We start with a 70-residue minibinder of three helices, sitting with its first helix across the strands of its target, a DUF695 domain-containing protein. Every structure and outcome here is a computed prediction, untested by experiment.

Here is the target: MNNYILSFMKKIDYFFVGKELLNIIYLHDEEDNERLDHVLFFEKKNSEVVGLYIRGMNPLLSSRSVYELDDFNLFASYEKLVEVKEDIRFEIKCTRVYFNTQYNELFGLYLANADKSCSIVIAFLQDEMYVEQNCSEYEARQKLSERFPDTSLIIYEKNHEQEWKQIDLGDSYHV

And here is the starting binder: KRRKKQAVELAWYRFDIKQYAEKLGKDVSPFKKYLERMERLLEAGDLDEFDKVVDELYDALFKAGVFEPV

Backbone model:
């Protein structure tokens, strides 16, 4: 396990594990209602916000504040962006990180409650993120796998109160 | 739409630099100069030069440890 993935997993532990999500906040272009696909925010219980921004294949996580999201300066005034909130209320008990060893890149993030009845999958693409709620992570992975026919993906999972471990989601579905 | 994504990028780094200054009490004047230039380039519509300045800012922030966990 290299330092890059370890650093990202430490941020997931800090920002998400054991926390209650309230919603996802997207930025949309007001003129055509098109979603900006390189940034999103998670609002947590206790008015904490986590921002997720992608630069290349490098997802960045950072603490934000509720007032920053409502503050005009975040959106660079006059750009006509609007916030769109989607309700995703659940307590995060399971997290997974999808790592490609061939390119040393993060390909995805999975956040779910204990029984996985609520989940979020985020696929990391070049300067873009694909987000889906309560979907098959295999569907999101399939789109990424079409880009990279090599099966060099490693999945790390953390269940709340347990250590990160590498998992295998079953090879019979890869054929 | 490129300009709007770049405006969000400027706001993203502005906040990270603010947190770095507030949490660690560090002098962020060198980083603020990048932000000011990026803002002027965005207003002028020089989007290619904006991306070059962003690359320089990112490298400076990375070397300073701004992106490290709390």
């Amino acid at each position: 396990m290299n330092n890059y993935i370890l650093s990202f997993m430490k941020k997931i532990d800090y920002f998400f594990v054991g926390k209650e999500l309230l919603n996802i906040i997207y930025l949309h272009d007001e003129e055509d209602n098109e979603r900006l696909d390189h940034v999103l925010f998670f609002e947590k219980k206790n008015s904490e916000v986590v921002g997720l921004y992608i630069r290349g294949m490098n997802p960045l996580l950072s603490s934000r504040s509720v007032y920053e999201l409502d503050d005009f300066n975040l959106f660079a005034s006059y750009e006509k962006l609007v916030e769109v909130k989607e309700d995703i209320r659940f307590e995060i008990k399971c997290t997974r990180v999808y790592f490609n060893t061939q390119y040393n890149e993060l390909f995805g993030l999975y956040l779910a409650n204990a029984d996985k009845s609520c989940s979020i999958v985020i696929a990391f693409l070049q300067d873009e993120m694909y987000v889906e709620q309560n979907c098959s992570e295999y569907e999101a992975r399939q789109k990424l796998s079409e880009r990279f026919p090599d099966t060099s993906l490693i999945i790390y999972e953390k269940n709340h109160e347990q250590e990160w471990k590498q998992i295998d989601l079953g090879d019979s579905y890869h054929v | 739409k490129r300009r709007k994504k770049q405006a969000v990028e400027l706001a993203w780094y502005r906040f990270d630099i603010k947190q770095y200054a507030e949490k660690l009490g560090k002098d962020v004047s060198p980083f603020k100069k990048y932000l000011e230039r990026m803002e002027r380039l965005l207003e002028a519509g020089d989007l290619d030069e904006f991306d070059k300045v962003v690359d320089e800012l990112y490298d400076a922030l990375f070397k300073a440890g701004v992106f490290e966990p709390v």

From that first helix, Val8 and Trp12 rest on the surface around the target's Val39, while Asp16 and Gln19 hydrogen-bond to its Ser62. The binder's third helix meets target Arg55, and its tail runs past target Lys11 and Tyr14. We compare each variant with the reference, the best design so far.

We begin by swapping binder valine 8 to phenylalanine and alanine 11 to glutamate, which weakens predicted affinity. The ring keeps valine's partners and adds target Leu36, Tyr53, Phe72 and Leu81, and Glu11 reaches target Phe72 and Ser77. But binder Arg3 loses its salt bridge to target Glu79. Perhaps the added bulk shifts the helix, though we cannot blame either swap alone.

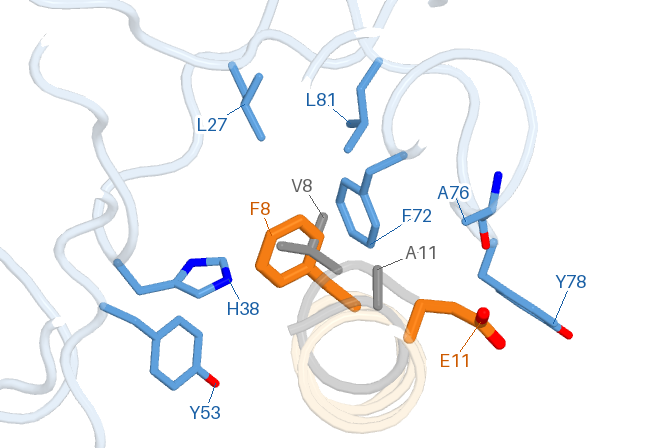
Valine 8 to phenylalanine and alanine 11 to glutamate, with old side chains gray, new ones orange, and target residues, including Tyr53 and Phe72, blue. In every panel, a dashed line is a polar contact in that particular model; the description keeps to bonds found in a majority of the models.

With alanine 7 to aspartate and glutamate 9 to isoleucine, computed affinity stands about level with the reference, which we keep. Position 7 trades target Glu79 for Tyr78. Ile9 cannot hydrogen-bond to target Tyr53 as glutamate does, but it lies against that ring and target His38, so packing may offset the loss.

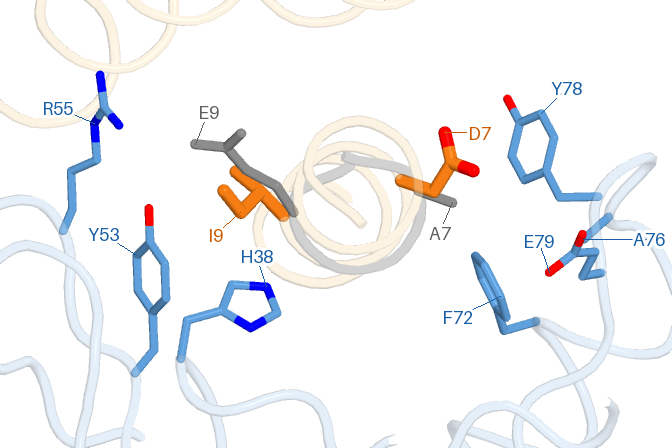
Alanine 7 to aspartate and glutamate 9 to isoleucine, near target His38, Tyr53, Tyr78 and Glu79.

In the variant taking proline 69 to methionine and valine 70 to proline, predicted affinity increases. Where Pro69 leans on target Lys11, Met69 hydrogen-bonds to it through the backbone, and Pro70 keeps valine's contact with target Tyr14. Moving the rigid proline along may let the tail lie more comfortably. This becomes our reference.

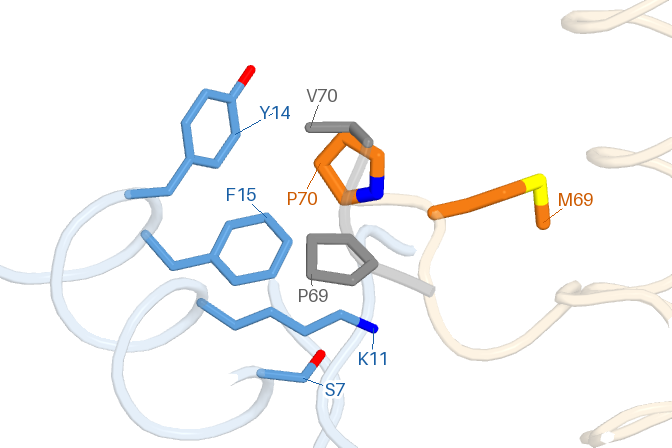
Proline 69 to methionine and valine 70 to proline, beside target Lys11 and Tyr14.

Checked in silico, alanine 11 to asparagine looks like an upgrade. In the reference, Ala11 touches target Phe72; Asn11 reaches target Phe75 as well. The small amide plausibly fills space beside these rings, and we carry it forward.

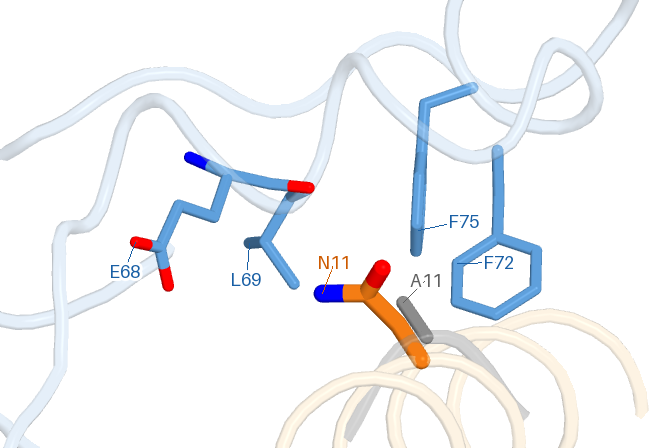
Alanine 11 to asparagine, beside target Phe72 and Phe75.

Next, tyrosine 58 to lysine greatly weakens predicted affinity. The tyrosine lies against target Arg55, whereas lysine contacts target Tyr4 instead. An aromatic ring is a good partner for arginine's flat, positive group, and another positive charge is probably unwelcome there.

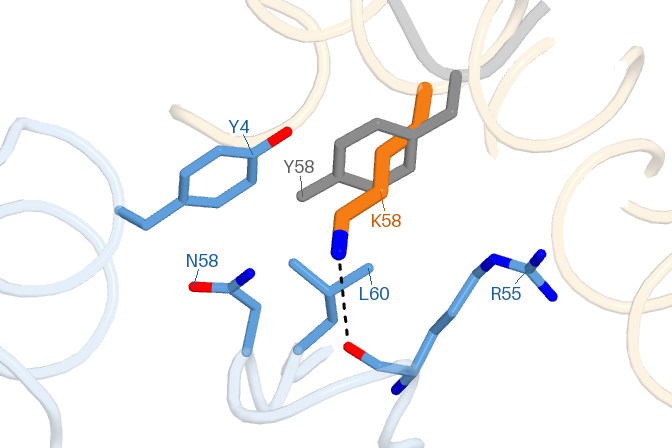
Tyrosine 58 to lysine, with target Tyr4 and Arg55.

After glutamine 19 to methionine and leucine 42 to asparagine, modelled affinity stands below the reference's. Gln19 hydrogen-bonds to the backbone of target Ser63, while methionine finds no lasting partner. Position 42 only grazes target Tyr78 either way. The lost bond is a plausible cause, though removing leucine could also unsettle the binder's fold.

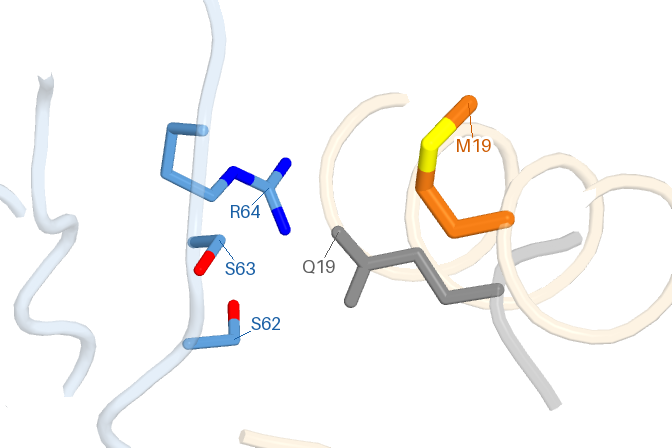
Glutamine 19 to methionine, near target Ser62, Ser63 and Arg64.

Take lysine 5 to arginine and phenylalanine 15 to lysine, and expected affinity increases. Arg5 keeps target His38 but exchanges a salt bridge with target Asp37 for a hydrogen bond to the backbone of target Asp127. Lys15 still lies along target Arg64 and Glu68, and now forms salt bridges with the target's Glu68 and Asp71. A positive charge seems to suit that acidic patch, but the swaps share the credit, and both enter the reference.

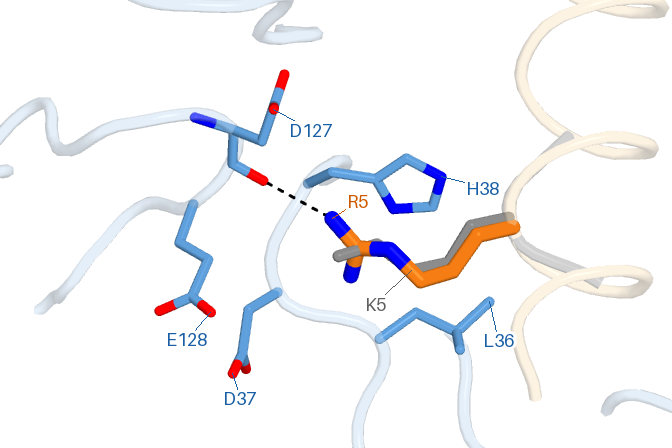
Lysine 5 to arginine, with target Asp37, His38 and Asp127.

In the prediction, asparagine 11 to glutamine looks like a wash. The longer amide keeps target Phe72 and exchanges target Phe75 for Asp71, apparently an even trade. Asn11 stays.

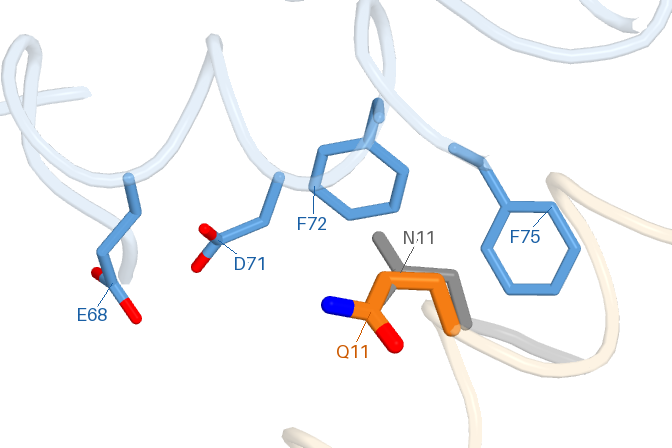
Asparagine 11 to glutamine, among target Asp71, Phe72 and Phe75.

Swapping aspartate 16 to tyrosine and glutamate 39 to phenylalanine sharply weakens computed affinity. Asp16 hydrogen-bonds to target Ser62 and pairs with the charge of target Arg64; tyrosine merely rests against the serine. Position 39 touches target Phe75 before and after, so suspicion falls mainly on losing the aspartate.

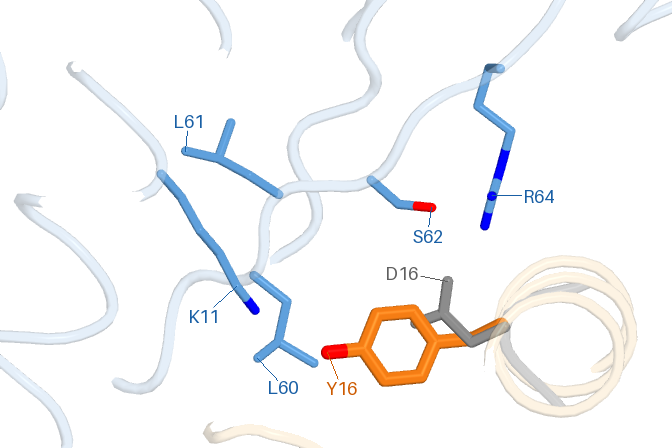
Aspartate 16 to tyrosine, beside target Ser62 and Arg64.

With tryptophan 12 to phenylalanine, predicted affinity stands far below the reference's. Tryptophan spans target Val39, Gly51, Leu52, Tyr53, Leu60, Ser62 and Arg64. Phenylalanine picks up the target's Phe41 and Phe72 but lets go of its Leu52, Leu60 and Ser62. The smaller ring apparently cannot cover the same breadth of the strands.

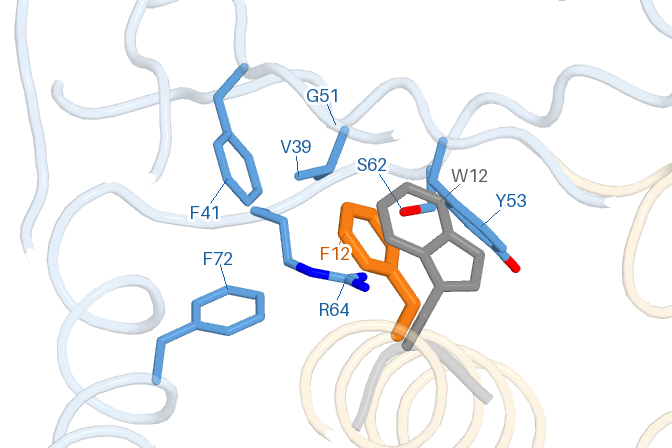
Tryptophan 12 to phenylalanine, among target Val39, Phe41, Tyr53, Ser62 and Phe72.

For the glutamate 9 to phenylalanine variant, modelled affinity decreases steeply. In the current reference, Glu9 touches target Tyr53 and forms a salt bridge with target Arg55. The ring contacts both, plus target His38, but that bridge is gone, and binder Tyr58 loses the arginine too. Since isoleucine is tolerated in an earlier pair, bulk may matter more than lost charge.

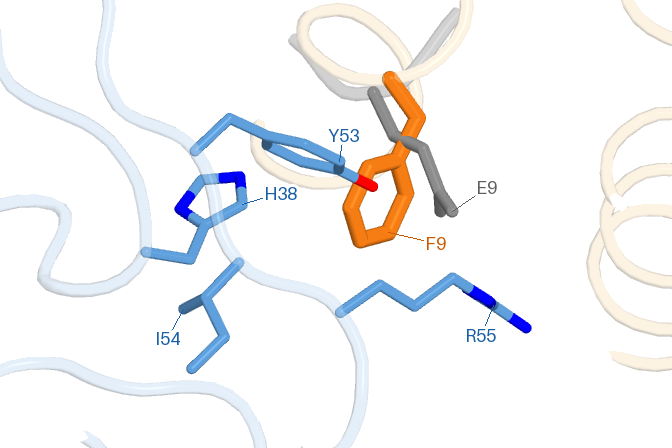
Glutamate 9 to phenylalanine, with target His38, Tyr53 and Arg55.

By computation, glutamate 9 to aspartate with aspartate 55 to glutamate looks like a draw. The shorter Asp9 gives up target Arg55 and hydrogen-bonds to target Tyr53, while Glu55 preserves its position's salt bridge to that arginine. Both charges are conserved, which may explain the tie. The reference stands.

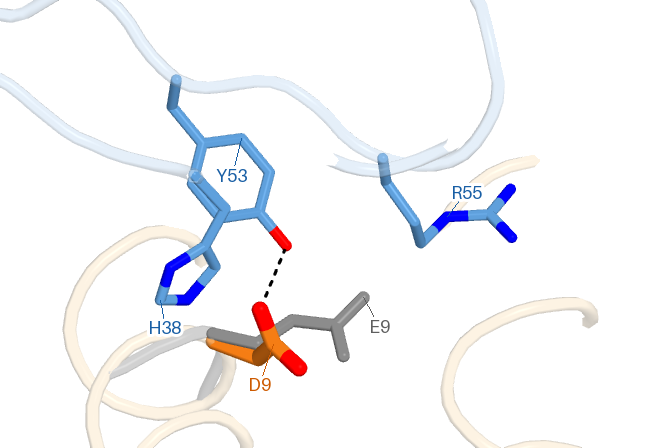
Glutamate 9 to aspartate, near target His38, Tyr53 and Arg55.

Now glutamate 9 to leucine with leucine 42 to tyrosine: this greatly weakens predicted affinity. Leu9 cannot form a salt bridge to target Arg55, and the original Leu42 has no regular target partner. The variant cannot be placed reliably on the target, so we have no new contacts to explain the drop.

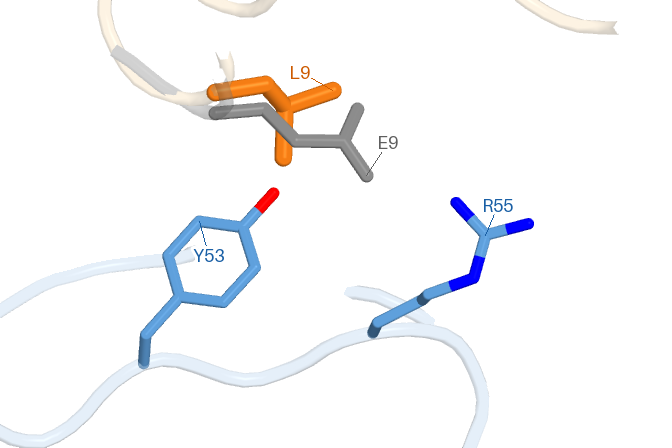
Glutamate 9 to leucine, overlaid on the reference's pose beside target Tyr53 and Arg55.

After asparagine 11 to glutamate, expected affinity is about level with the reference's. Glu11 keeps target Phe72, leaves target Phe75, and sits against the like charge of target Asp71. That costs surprisingly little, perhaps because binder Lys15 is nearby. We keep asparagine.

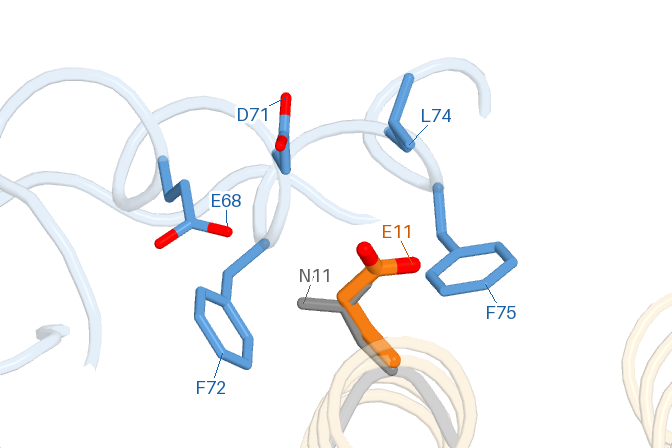
Asparagine 11 to glutamate, among target Asp71, Phe72 and Phe75.

When we combine tryptophan 12 to phenylalanine with methionine 69 to glutamate, computed affinity decreases heavily. Phe12 again misses target Leu60 and Ser62, and binder Asp16 loses its bridge to target Arg64. Glu69 retains the backbone bond to target Lys11. Given how Phe12 fares alone, it is probably enough to explain this.

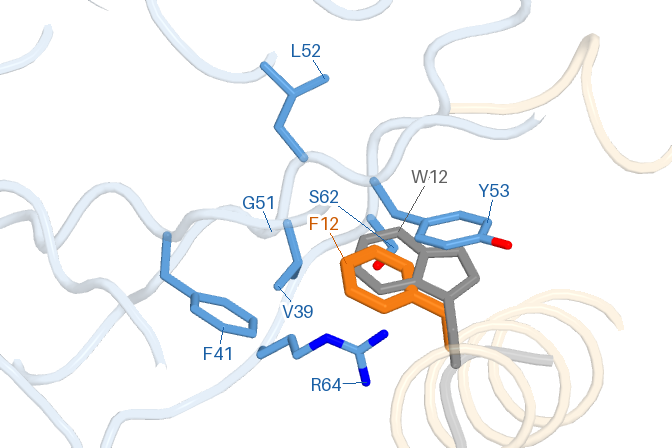
Tryptophan 12 to phenylalanine, with target Val39, Leu52, Tyr53, Ser62 and Arg64.

In silico, phenylalanine 67 to glycine looks like a downgrade. Its backbone still bonds to target Lys11, but the ring's contact with target Leu60 disappears, as does binder Met69's bond to that lysine. Glycine likely both removes a hydrophobic anchor and loosens the tail.

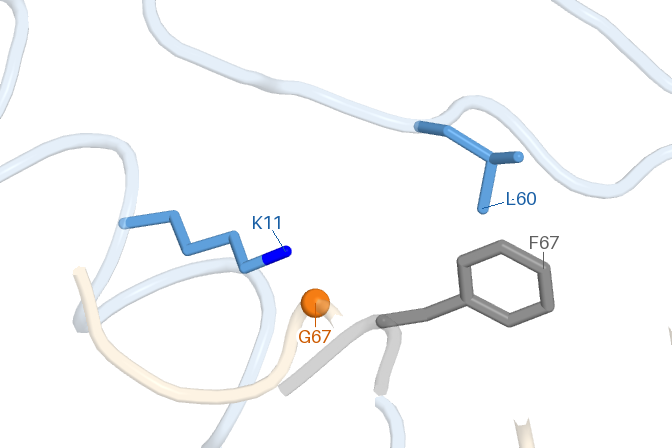
Phenylalanine 67 to glycine, beside target Lys11 and Leu60.

Swapping arginine 14 to proline and tyrosine 58 to aspartate severely weakens predicted affinity. Arg14 rests on target Phe75 and Tyr58 on target Arg55, and neither replacement holds any contact, even though aspartate's charge complements arginine. Proline may also distort the first helix; we cannot separate these effects.

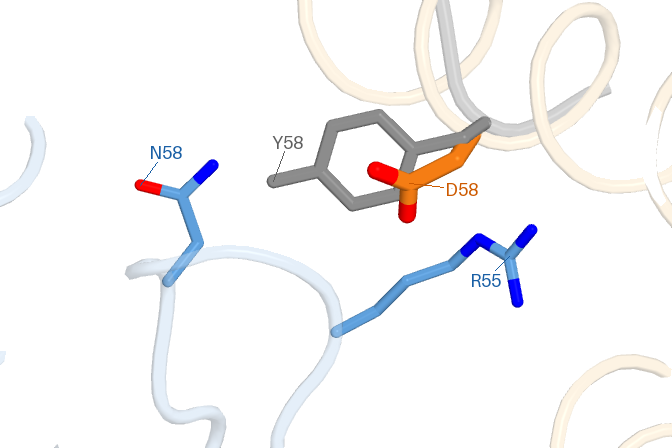
Tyrosine 58 to aspartate, near target Arg55 and Asn58.

So the best design is the reference carrying Arg5, Asn11, Lys15, Met69 and Pro70. It is predicted to bind far better than the start, with a confidently modelled interface.

Here is its sequence: KRRKRQAVELNWYRKDIKQYAEKLGKDVSPFKKYLERMERLLEAGDLDEFDKVVDELYDALFKAGVFEMP

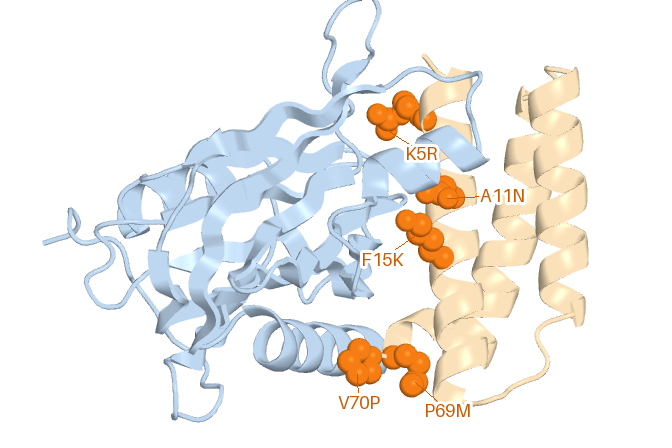
The whole final complex, with the target pale blue, the binder pale orange, and side chains that differ from the start as orange spheres.

What does this target want from a binder? The predictions favor a broad tryptophan at binder position 12 across the strands, tyrosine at 58 against target Arg55, and phenylalanine at 67 on target Leu60. At 11, beside the target's aromatic rings, asparagine beats alanine, and glutamine or glutamate does about as well once Lys15 is present.

Less certainly, because the evidence comes from paired swaps, they favor Arg5 together with Lys15, which faces the target's acidic patch; Asp16 and Gln19 for polar bonds along target Ser62 to Arg64; and a Met69 and Pro70 tail along target Lys11 and Tyr14. Binder position 9 accepts either acid, and isoleucine in one pairing, but fares badly with phenylalanine, or with leucine alongside Tyr42.

The predictions argue against shrinking or removing the aromatic anchors, trading the polar bonds at 16 and 19 for bulk, and probably putting proline inside the first helix.